The target is a bacterial methionine-tRNA ligase, the enzyme that loads methionine onto its tRNA; the sequence here may cover just one domain. Its binding site combines a lysine-rich loop with a stretch of strand and loop carrying two neighboring methionines.

Target sequence: MENKDTASEELIGIEDFSKIKLALAKVLDVEEVPKSDKLLKLEVKIGDEKRTILAGIKQYYNKEELIGKKILVVYNLKPRKMMGFESQGMVLALSDGENFSLIVPDKDVKDGTFAR

The starting design is an 83-residue helical minibinder: GYSLEDGIEDIREEYEEIKKIAPPEQRERLSEILRAVEEGASADEIERLVDEFEEEFEGESIFGAYADFIILLRNYVRMKREQ

Computed backbone of the complex, before any changes:
């Protein structure tokens, strides 16, 4: 039987998860960030809204493969200033040590859709 | 433009966010890096501290939460070398 304290600390209720809004964003434009080897400045569309999001993915992705891509982002993250820009969200990604991947929909889903 | 002083402020602000979630040992190491920046340590010394932190902790699940802090630090190191 698992340790009760450990199981309790590892689990959250649905009410905690529901505080996080994850949205599908379509990449409209990509720019390099001056003086940064790792940051790309993304302009994304989320339904009727556009946003700027900074992401440390330059070493893994170039502009051509990003334009038009639909990627999962954290929608309700407190905006952060980085390198003189304001980032309005956070791009989600996976890394297993050998590969780095953005999170994309398995099937064609319109941007502005929220994960649940 | 974006100055070294802007970089220090960005690093400090990011530290304030990650210290809320970092385990004690990691938080102490991150604060040591911030102190080195604030005290005017050389780019080489700051880079060494960042490299050592990454080498020791990059395998932990929480390490991804430090990504912005690390990026800001490496940008700061680059800028300091260009001064």
């Amino acid at each position: 039987m698992e340790n009760k304290d450990t199981a309790s600390e590892e689990l959250i209720g649905i009410e905690d998860f529901s505080k996080i809004k994850l949205a599908l964003a379509k990449v409209l434009d990509v720019e390099e960030v001056p003086k940064s080897d790792k940051l790309l400045k993304l302009e994304v569309k989320i339904g009727d809204e556009k946003r700027t999001i900074l992401a440390g993915i330059k070493q893994y992705y170039n502009k051509e493969e990003l334009i038009g891509k639909k990627i999962l982002v954290v929608y309700n993250l407190k905006p952060r200033k980085m390198m003189g820009f304001e980032s309005q969200g956070m791009v989600l990604a996976l890394s297993d040590g050998e590969n780095f991947s953005l999170i994309v929909p398995d099937k064609d889903v319109k941007d502005g859709t929220f994960a649940r | 433009g974006y100055s070294l002083e802007d970089g220090i402020e960005d690093i400090r602000e990011e530290y304030e966010e990650i210290k809320k979630i970092a385990p004690p040992e990691q938080r102490e190491r991150l604060s040591e890096i911030l102190r080195a920046v604030e005290e005017g340590a050389s780019a080489d010394e700051i880079e060494r501290l960042v490299d050592e932190f990454e080498e020791e902790f990059e395998g932990e699940s929480i390490f991804g939460a430090y990504a912005d802090f690390i990026i800001l630090l490496r940008n700061y190191v680059r800028m300091k070398r260009e001064q």

All structures and outcomes here come from computer predictions, with nothing measured at the bench.

On the target, one side of the site is the loop K35, S36, D37, K38 and L39, and the other runs through R80, K81, M82, M83 and G84. The binder's fourth helix spans both, using D68, I71, L72, N75, R78 and M79. Its first helix adds D10 and E14, and Y2 reaches in from a loop.

The first mutant changes Y to E at position 2, N to E at position 75 and M to K at position 79. Computed binding drops sharply. In the starting design, Y2 lies against target M83 and G84, N75 hydrogen-bonds to target S36, and M79 rests on target K35. The mutant cannot be placed reliably. Charges beside a methionine, or one lysine beside another, could each be to blame.

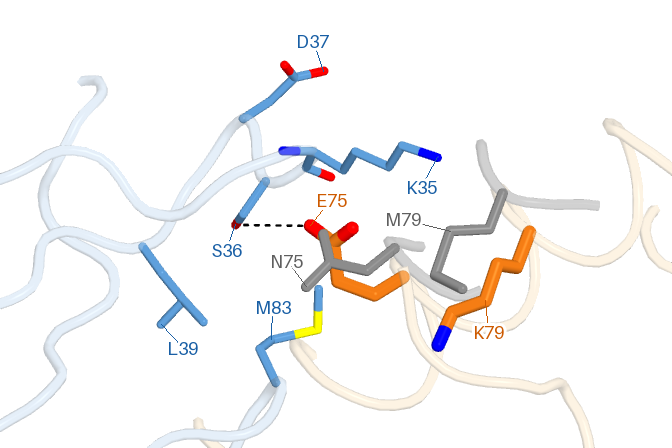
N to E at position 75 and M to K at position 79, with old side chains gray, new ones orange, and target residues, including K35, S36 and M83, blue. Throughout, dashed lines are the polar contacts of just the one model drawn; the description keeps to bonds found in a majority of the models.

Next come E to V at position 17, L to I at position 72 and M to Q at position 79. This mutant comes out behind the starting design in the prediction. Originally E17 grazes target R80, while L72 and M79 sit against target M82 and K35. Disturbed hydrophobic packing is plausible, but the new binding mode is uncertain and no edit can be singled out.

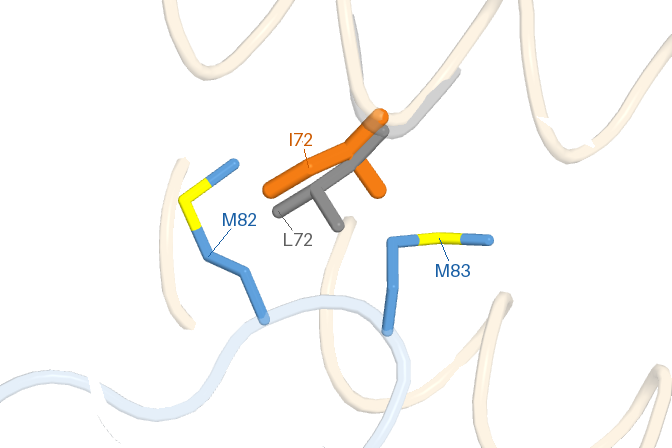
L to I at position 72, beside target M82 and M83.

Changing A to L at position 65, R to K at position 78 and K to L at position 80 leaves computed binding about level. Binder positions 65 and 80 make no lasting contact before or after. Lysine at 78 keeps the salt bridge to target D37, which may be enough even without arginine's contact with target K35. Binder F63 also picks up target S95.

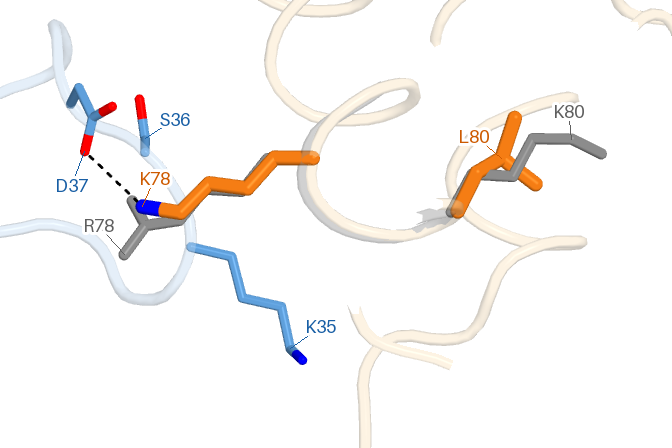
R to K at position 78 and K to L at position 80, with target K35, S36 and D37.

E to D at position 17, in the first helix, makes little difference to the prediction. Both acids only brush target R80, so there seems to be little to lose by shortening the side chain.

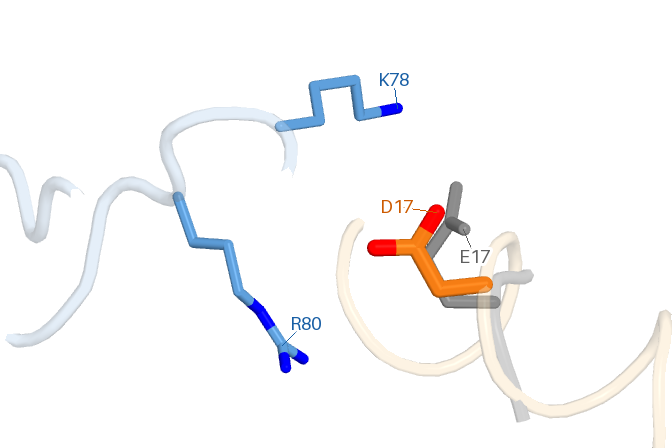
E to D at position 17, near target K78 and R80.

Combining D to M at position 10, E to D at position 17 and R to N at position 78 is expected to give a much weaker binder, with no dependable placement. D10 had hydrogen-bonded to the backbone of target M83, and R78 had paired with target D37. Methionine is a poor hydrogen-bond partner and asparagine has no charge. Since the edit at 17 is harmless alone, suspicion falls on the other two.

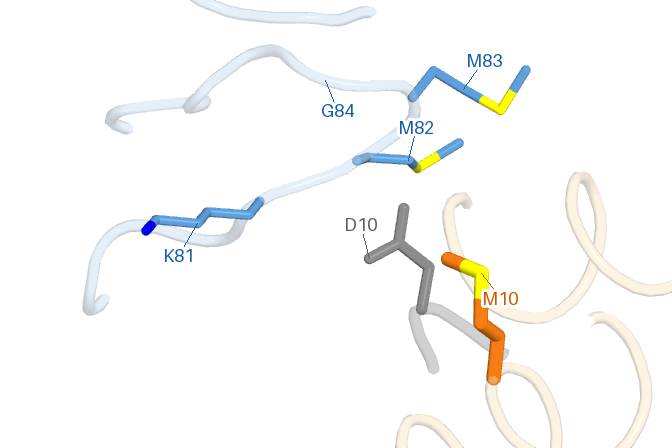
D to M at position 10, alongside target K81 through G84.

With D to G at position 68, predicted binding holds steady. The aspartate's contact with target M82 mostly disappears, while binder E17 settles against target R80. This aspartate appears dispensable.

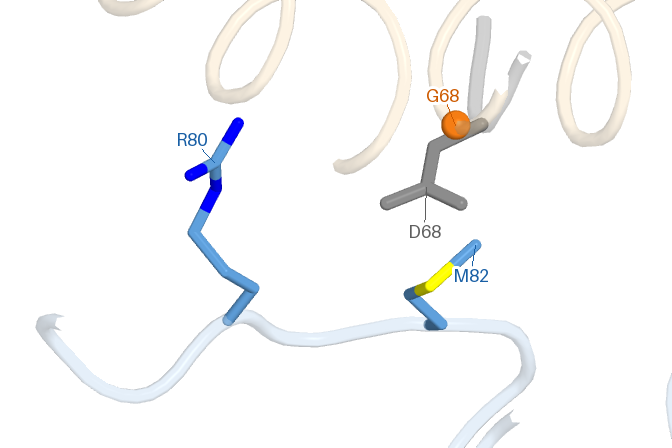
D to G at position 68, with target R80 and M82.

L to Y at position 72 sends computed binding far down. Leucine nestles against target M82, a natural pairing of nonpolar side chains. The mutant has no trustworthy bound structure, but tyrosine's larger ring and polar tip probably fit that space badly.

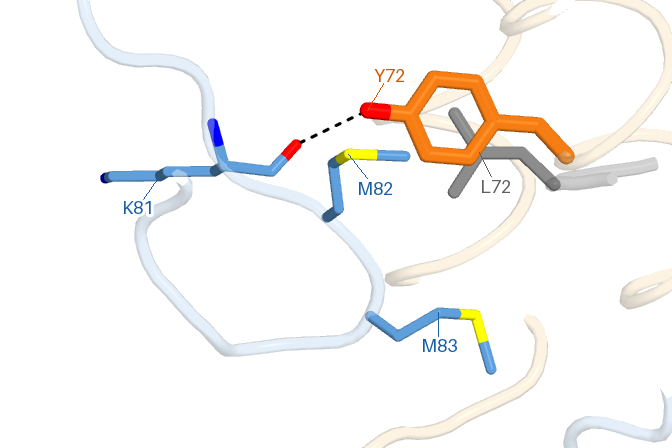
L to Y at position 72, next to target K81, M82 and M83.

Y to I at position 2 comes out behind in the prediction, and where the mutant sits is unclear. Tyrosine's flat ring can lie over target M83 and G84, where glycine leaves the backbone exposed. A branched isoleucine, though hydrophobic, may not cover that surface.

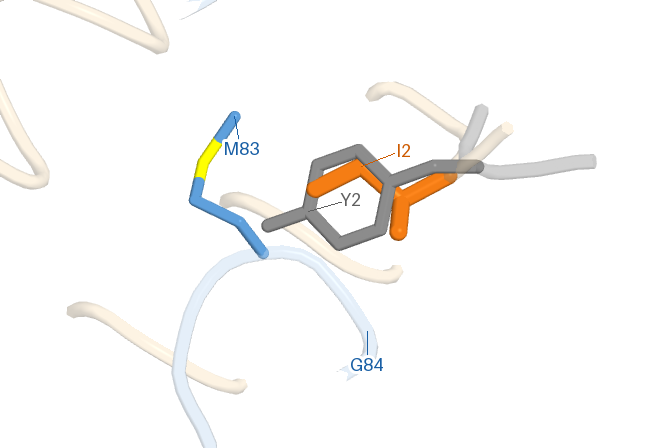
Y to I at position 2, by target M83 and G84.

N to S at position 75 is expected to make a much stronger binder. Asparagine hydrogen-bonds to target S36; serine bonds to the backbone of target K35 instead, while staying against target M83. The smaller polar side chain may let the fourth helix seat more comfortably on the loop. This becomes the best design so far, and S75 is carried forward.

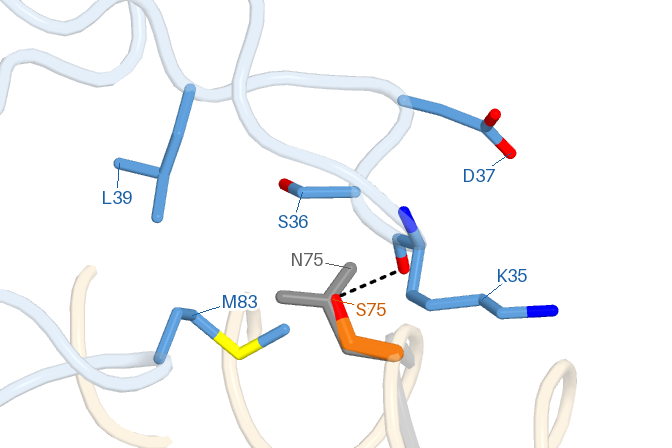
N to S at position 75, among target K35, S36 and M83.

On that background, a mutant changes Y to T at position 2, S to Y at position 75 and R to D at position 78. Computed binding falls steeply. T2 hardly reaches target M83. Y75 meets target V33, L39 and M83 but loses serine's backbone bond. D78 bonds to the backbone of target D37, yet puts like charges together where a salt bridge had been. The binder shifts, and its I71 and M79 lose target K38 and K35. Any of the edits could contribute.

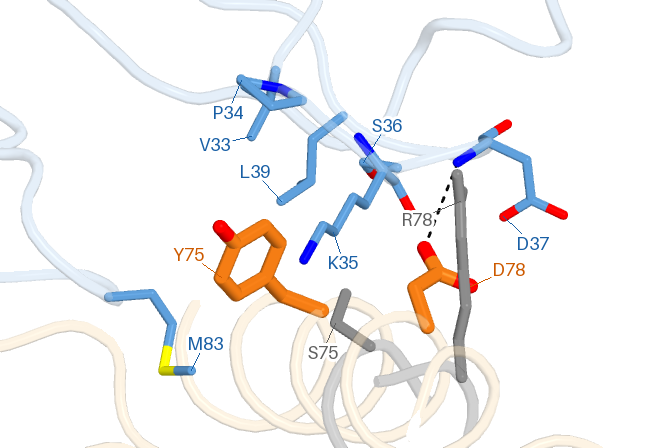
S to Y at position 75 and R to D at position 78, with target V33, K35, D37, L39 and M83.

Y to E at position 2, now on its own, lands far behind the best design so far in the prediction. No reliable complex emerges. A charged glutamate is presumably a poor replacement for the ring covering target M83 and G84.

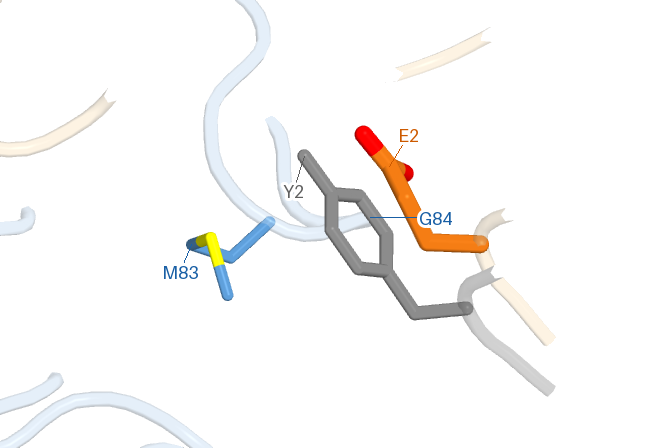
Y to E at position 2, beside target M83 and G84.

R to K at position 78 alone leaves predicted binding essentially unchanged. Lysine gives up the contact with target K35 but preserves the salt bridge to target D37, suggesting that charge matters more than shape here. The design keeps R78.

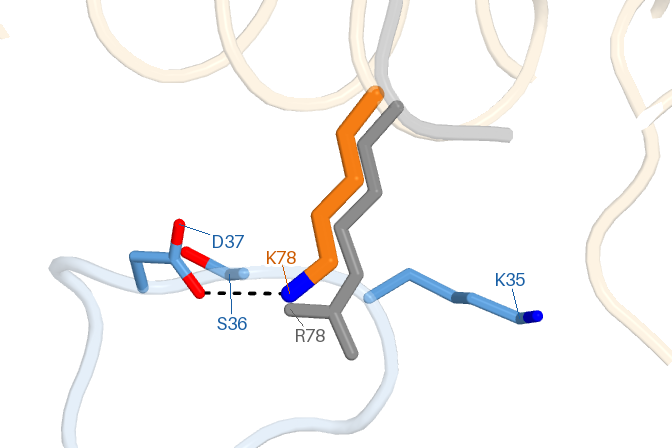
R to K at position 78, facing target K35, S36 and D37.

With R to E at position 78, computed binding goes down. Glutamate cannot pair with the acidic target D37 and makes no lasting contact at all. Binder S75 also trades its bond to the backbone of target K35 for one to S36, so the cost may extend beyond the salt bridge.

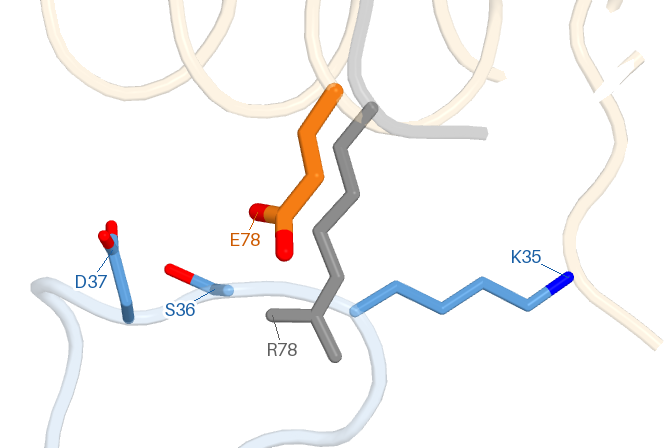
R to E at position 78, facing target K35, S36 and D37.

Another mutant carries E to G at position 14, E to M at position 17 and D to T at position 68. It is expected to be a weaker binder. Glycine removes E14's salt bridge to target R80. M17 still leans on that arginine, and T68 hydrogen-bonds to it while keeping target M82. These neutral contacts may not replace a charge pair, and glycine may also loosen the helix, though the effects cannot be separated.

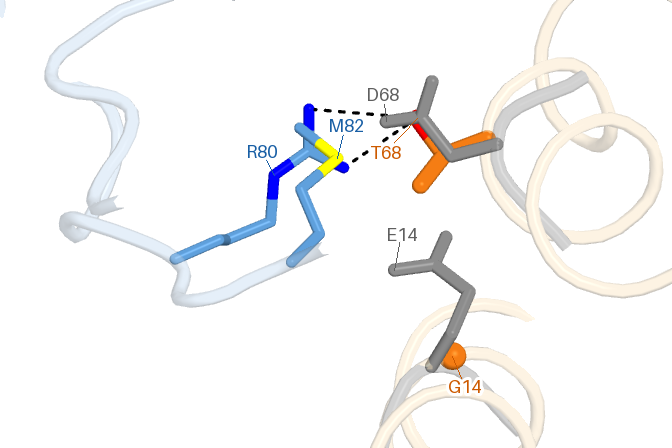
D to T at position 68 and E to G at position 14, near target R80 and M82.

Changing D to E at position 10, S to E at position 61 and D to N at position 68 sends computed binding far up. D10 had bonded to the backbone of target M83; the longer E10 bonds to the backbones of both M83 and G84 and lies along target K81, M82 and M83. Position 61 has no stable target contact either way, and N68 touches target M82 as aspartate did. Binder K20 ends up near the like-charged target K78. The contacts point to E10's extra reach, but no mutant isolates it. All three edits join S75 in the best design so far.

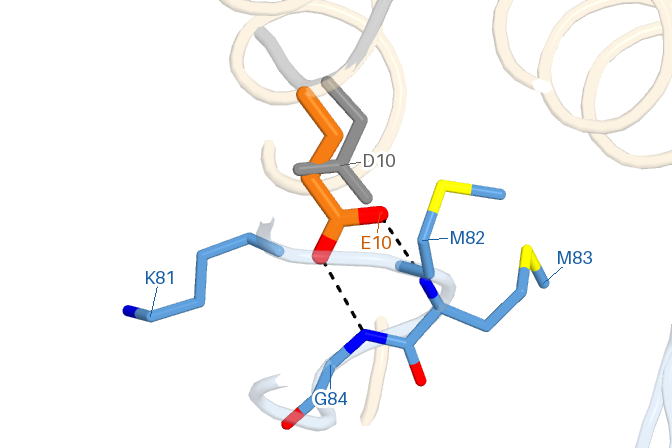
D to E at position 10, alongside target K81 through G84.

From there, N to L at position 68 comes out behind in the prediction. Leucine contacts target M82 just as asparagine does, but binder L72 loses its hold on that methionine. The two leucines, a helical turn apart, may compete for one partner.

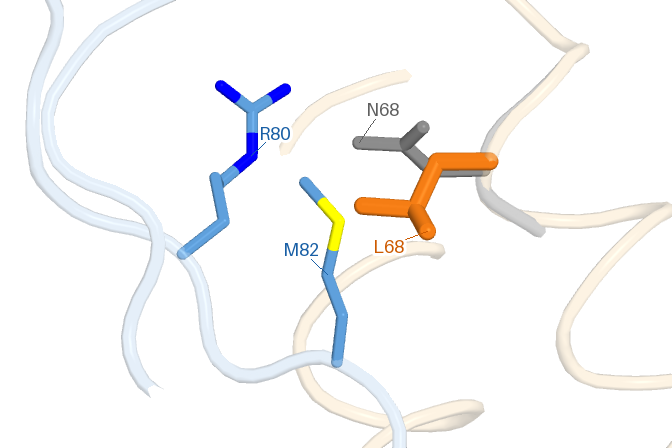
N to L at position 68, with target R80 and M82.

Y to K at position 2 is expected to weaken binding greatly, and the mutant's placement is uncertain. Lysine, like glutamate, seems unable to stand in for the aromatic ring over target M83 and G84.

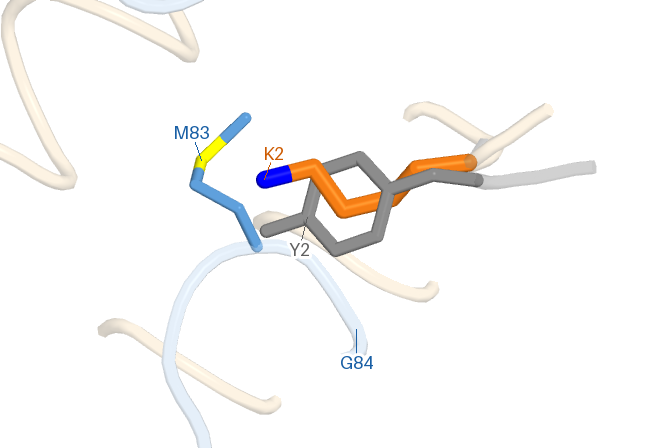
Y to K at position 2, laid onto the earlier design's pose, beside target M83 and G84.

E to Q at position 14 lowers computed binding. Glutamine is nearly the same size but neutral, and the salt bridge to target R80 gives way to glancing contacts with R80, K81 and M82. That argues for the charge itself being useful. Binder S75 also switches from the target's K35 backbone to S36.

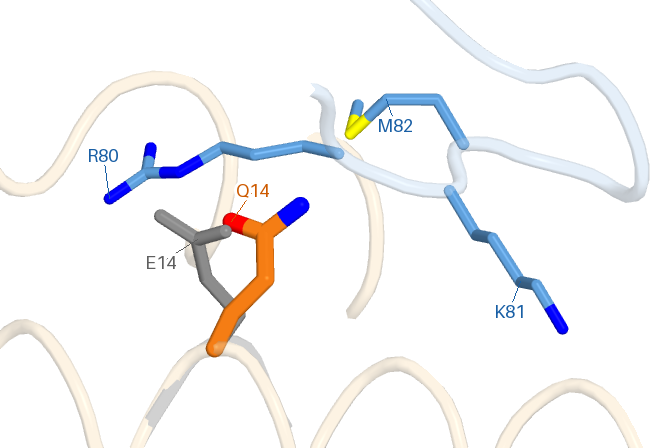
E to Q at position 14, near target R80, K81 and M82.

The best design overall carries D to E at position 10, S to E at position 61, D to N at position 68 and N to S at position 75. It is predicted to bind far better than the start, with a confidently modelled interface.

Final sequence: GYSLEDGIEEIREEYEEIKKIAPPEQRERLSEILRAVEEGASADEIERLVDEFEEEFEGEEIFGAYANFIILLRSYVRMKREQ

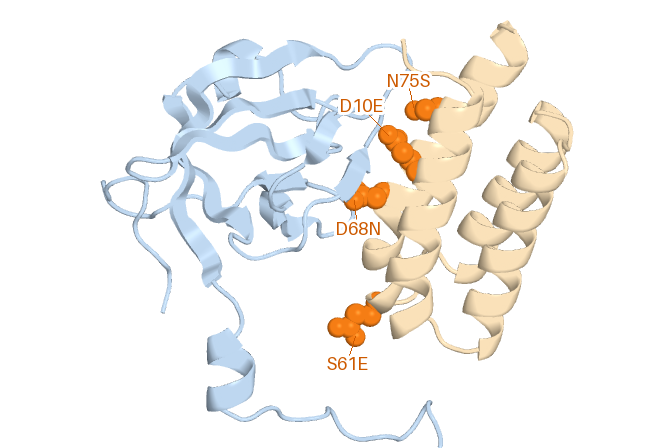
The final complex, with the target pale blue, the binder pale orange and the side chains that differ from the start as orange spheres.

The predictions favor a binder that covers the target's M82 and M83 and hydrogen-bonds to the backbone on both sides of the site. That means tyrosine at binder position 2 over target M83 and G84, leucine at 72 against the methionines, and a small polar serine at 75 for the backbone of target K35. Glutamate at 10 reaches the backbone of target M83 and G84, though its benefit is seen only alongside other edits.

They also favor matched charges: an acid at binder position 14 for target R80, and arginine or lysine at 78 for target D37. In the final model, binder I71 rests on target K38, L39 and M82, while binder M79 and E82 meet target K35, though none of these is tested alone. The edits to avoid, by these predictions, are swapping the ring at 2 for a charged or branched side chain, putting a bulky aromatic at 72 or a leucine at 68, neutralizing position 14, and reversing the charge at 78.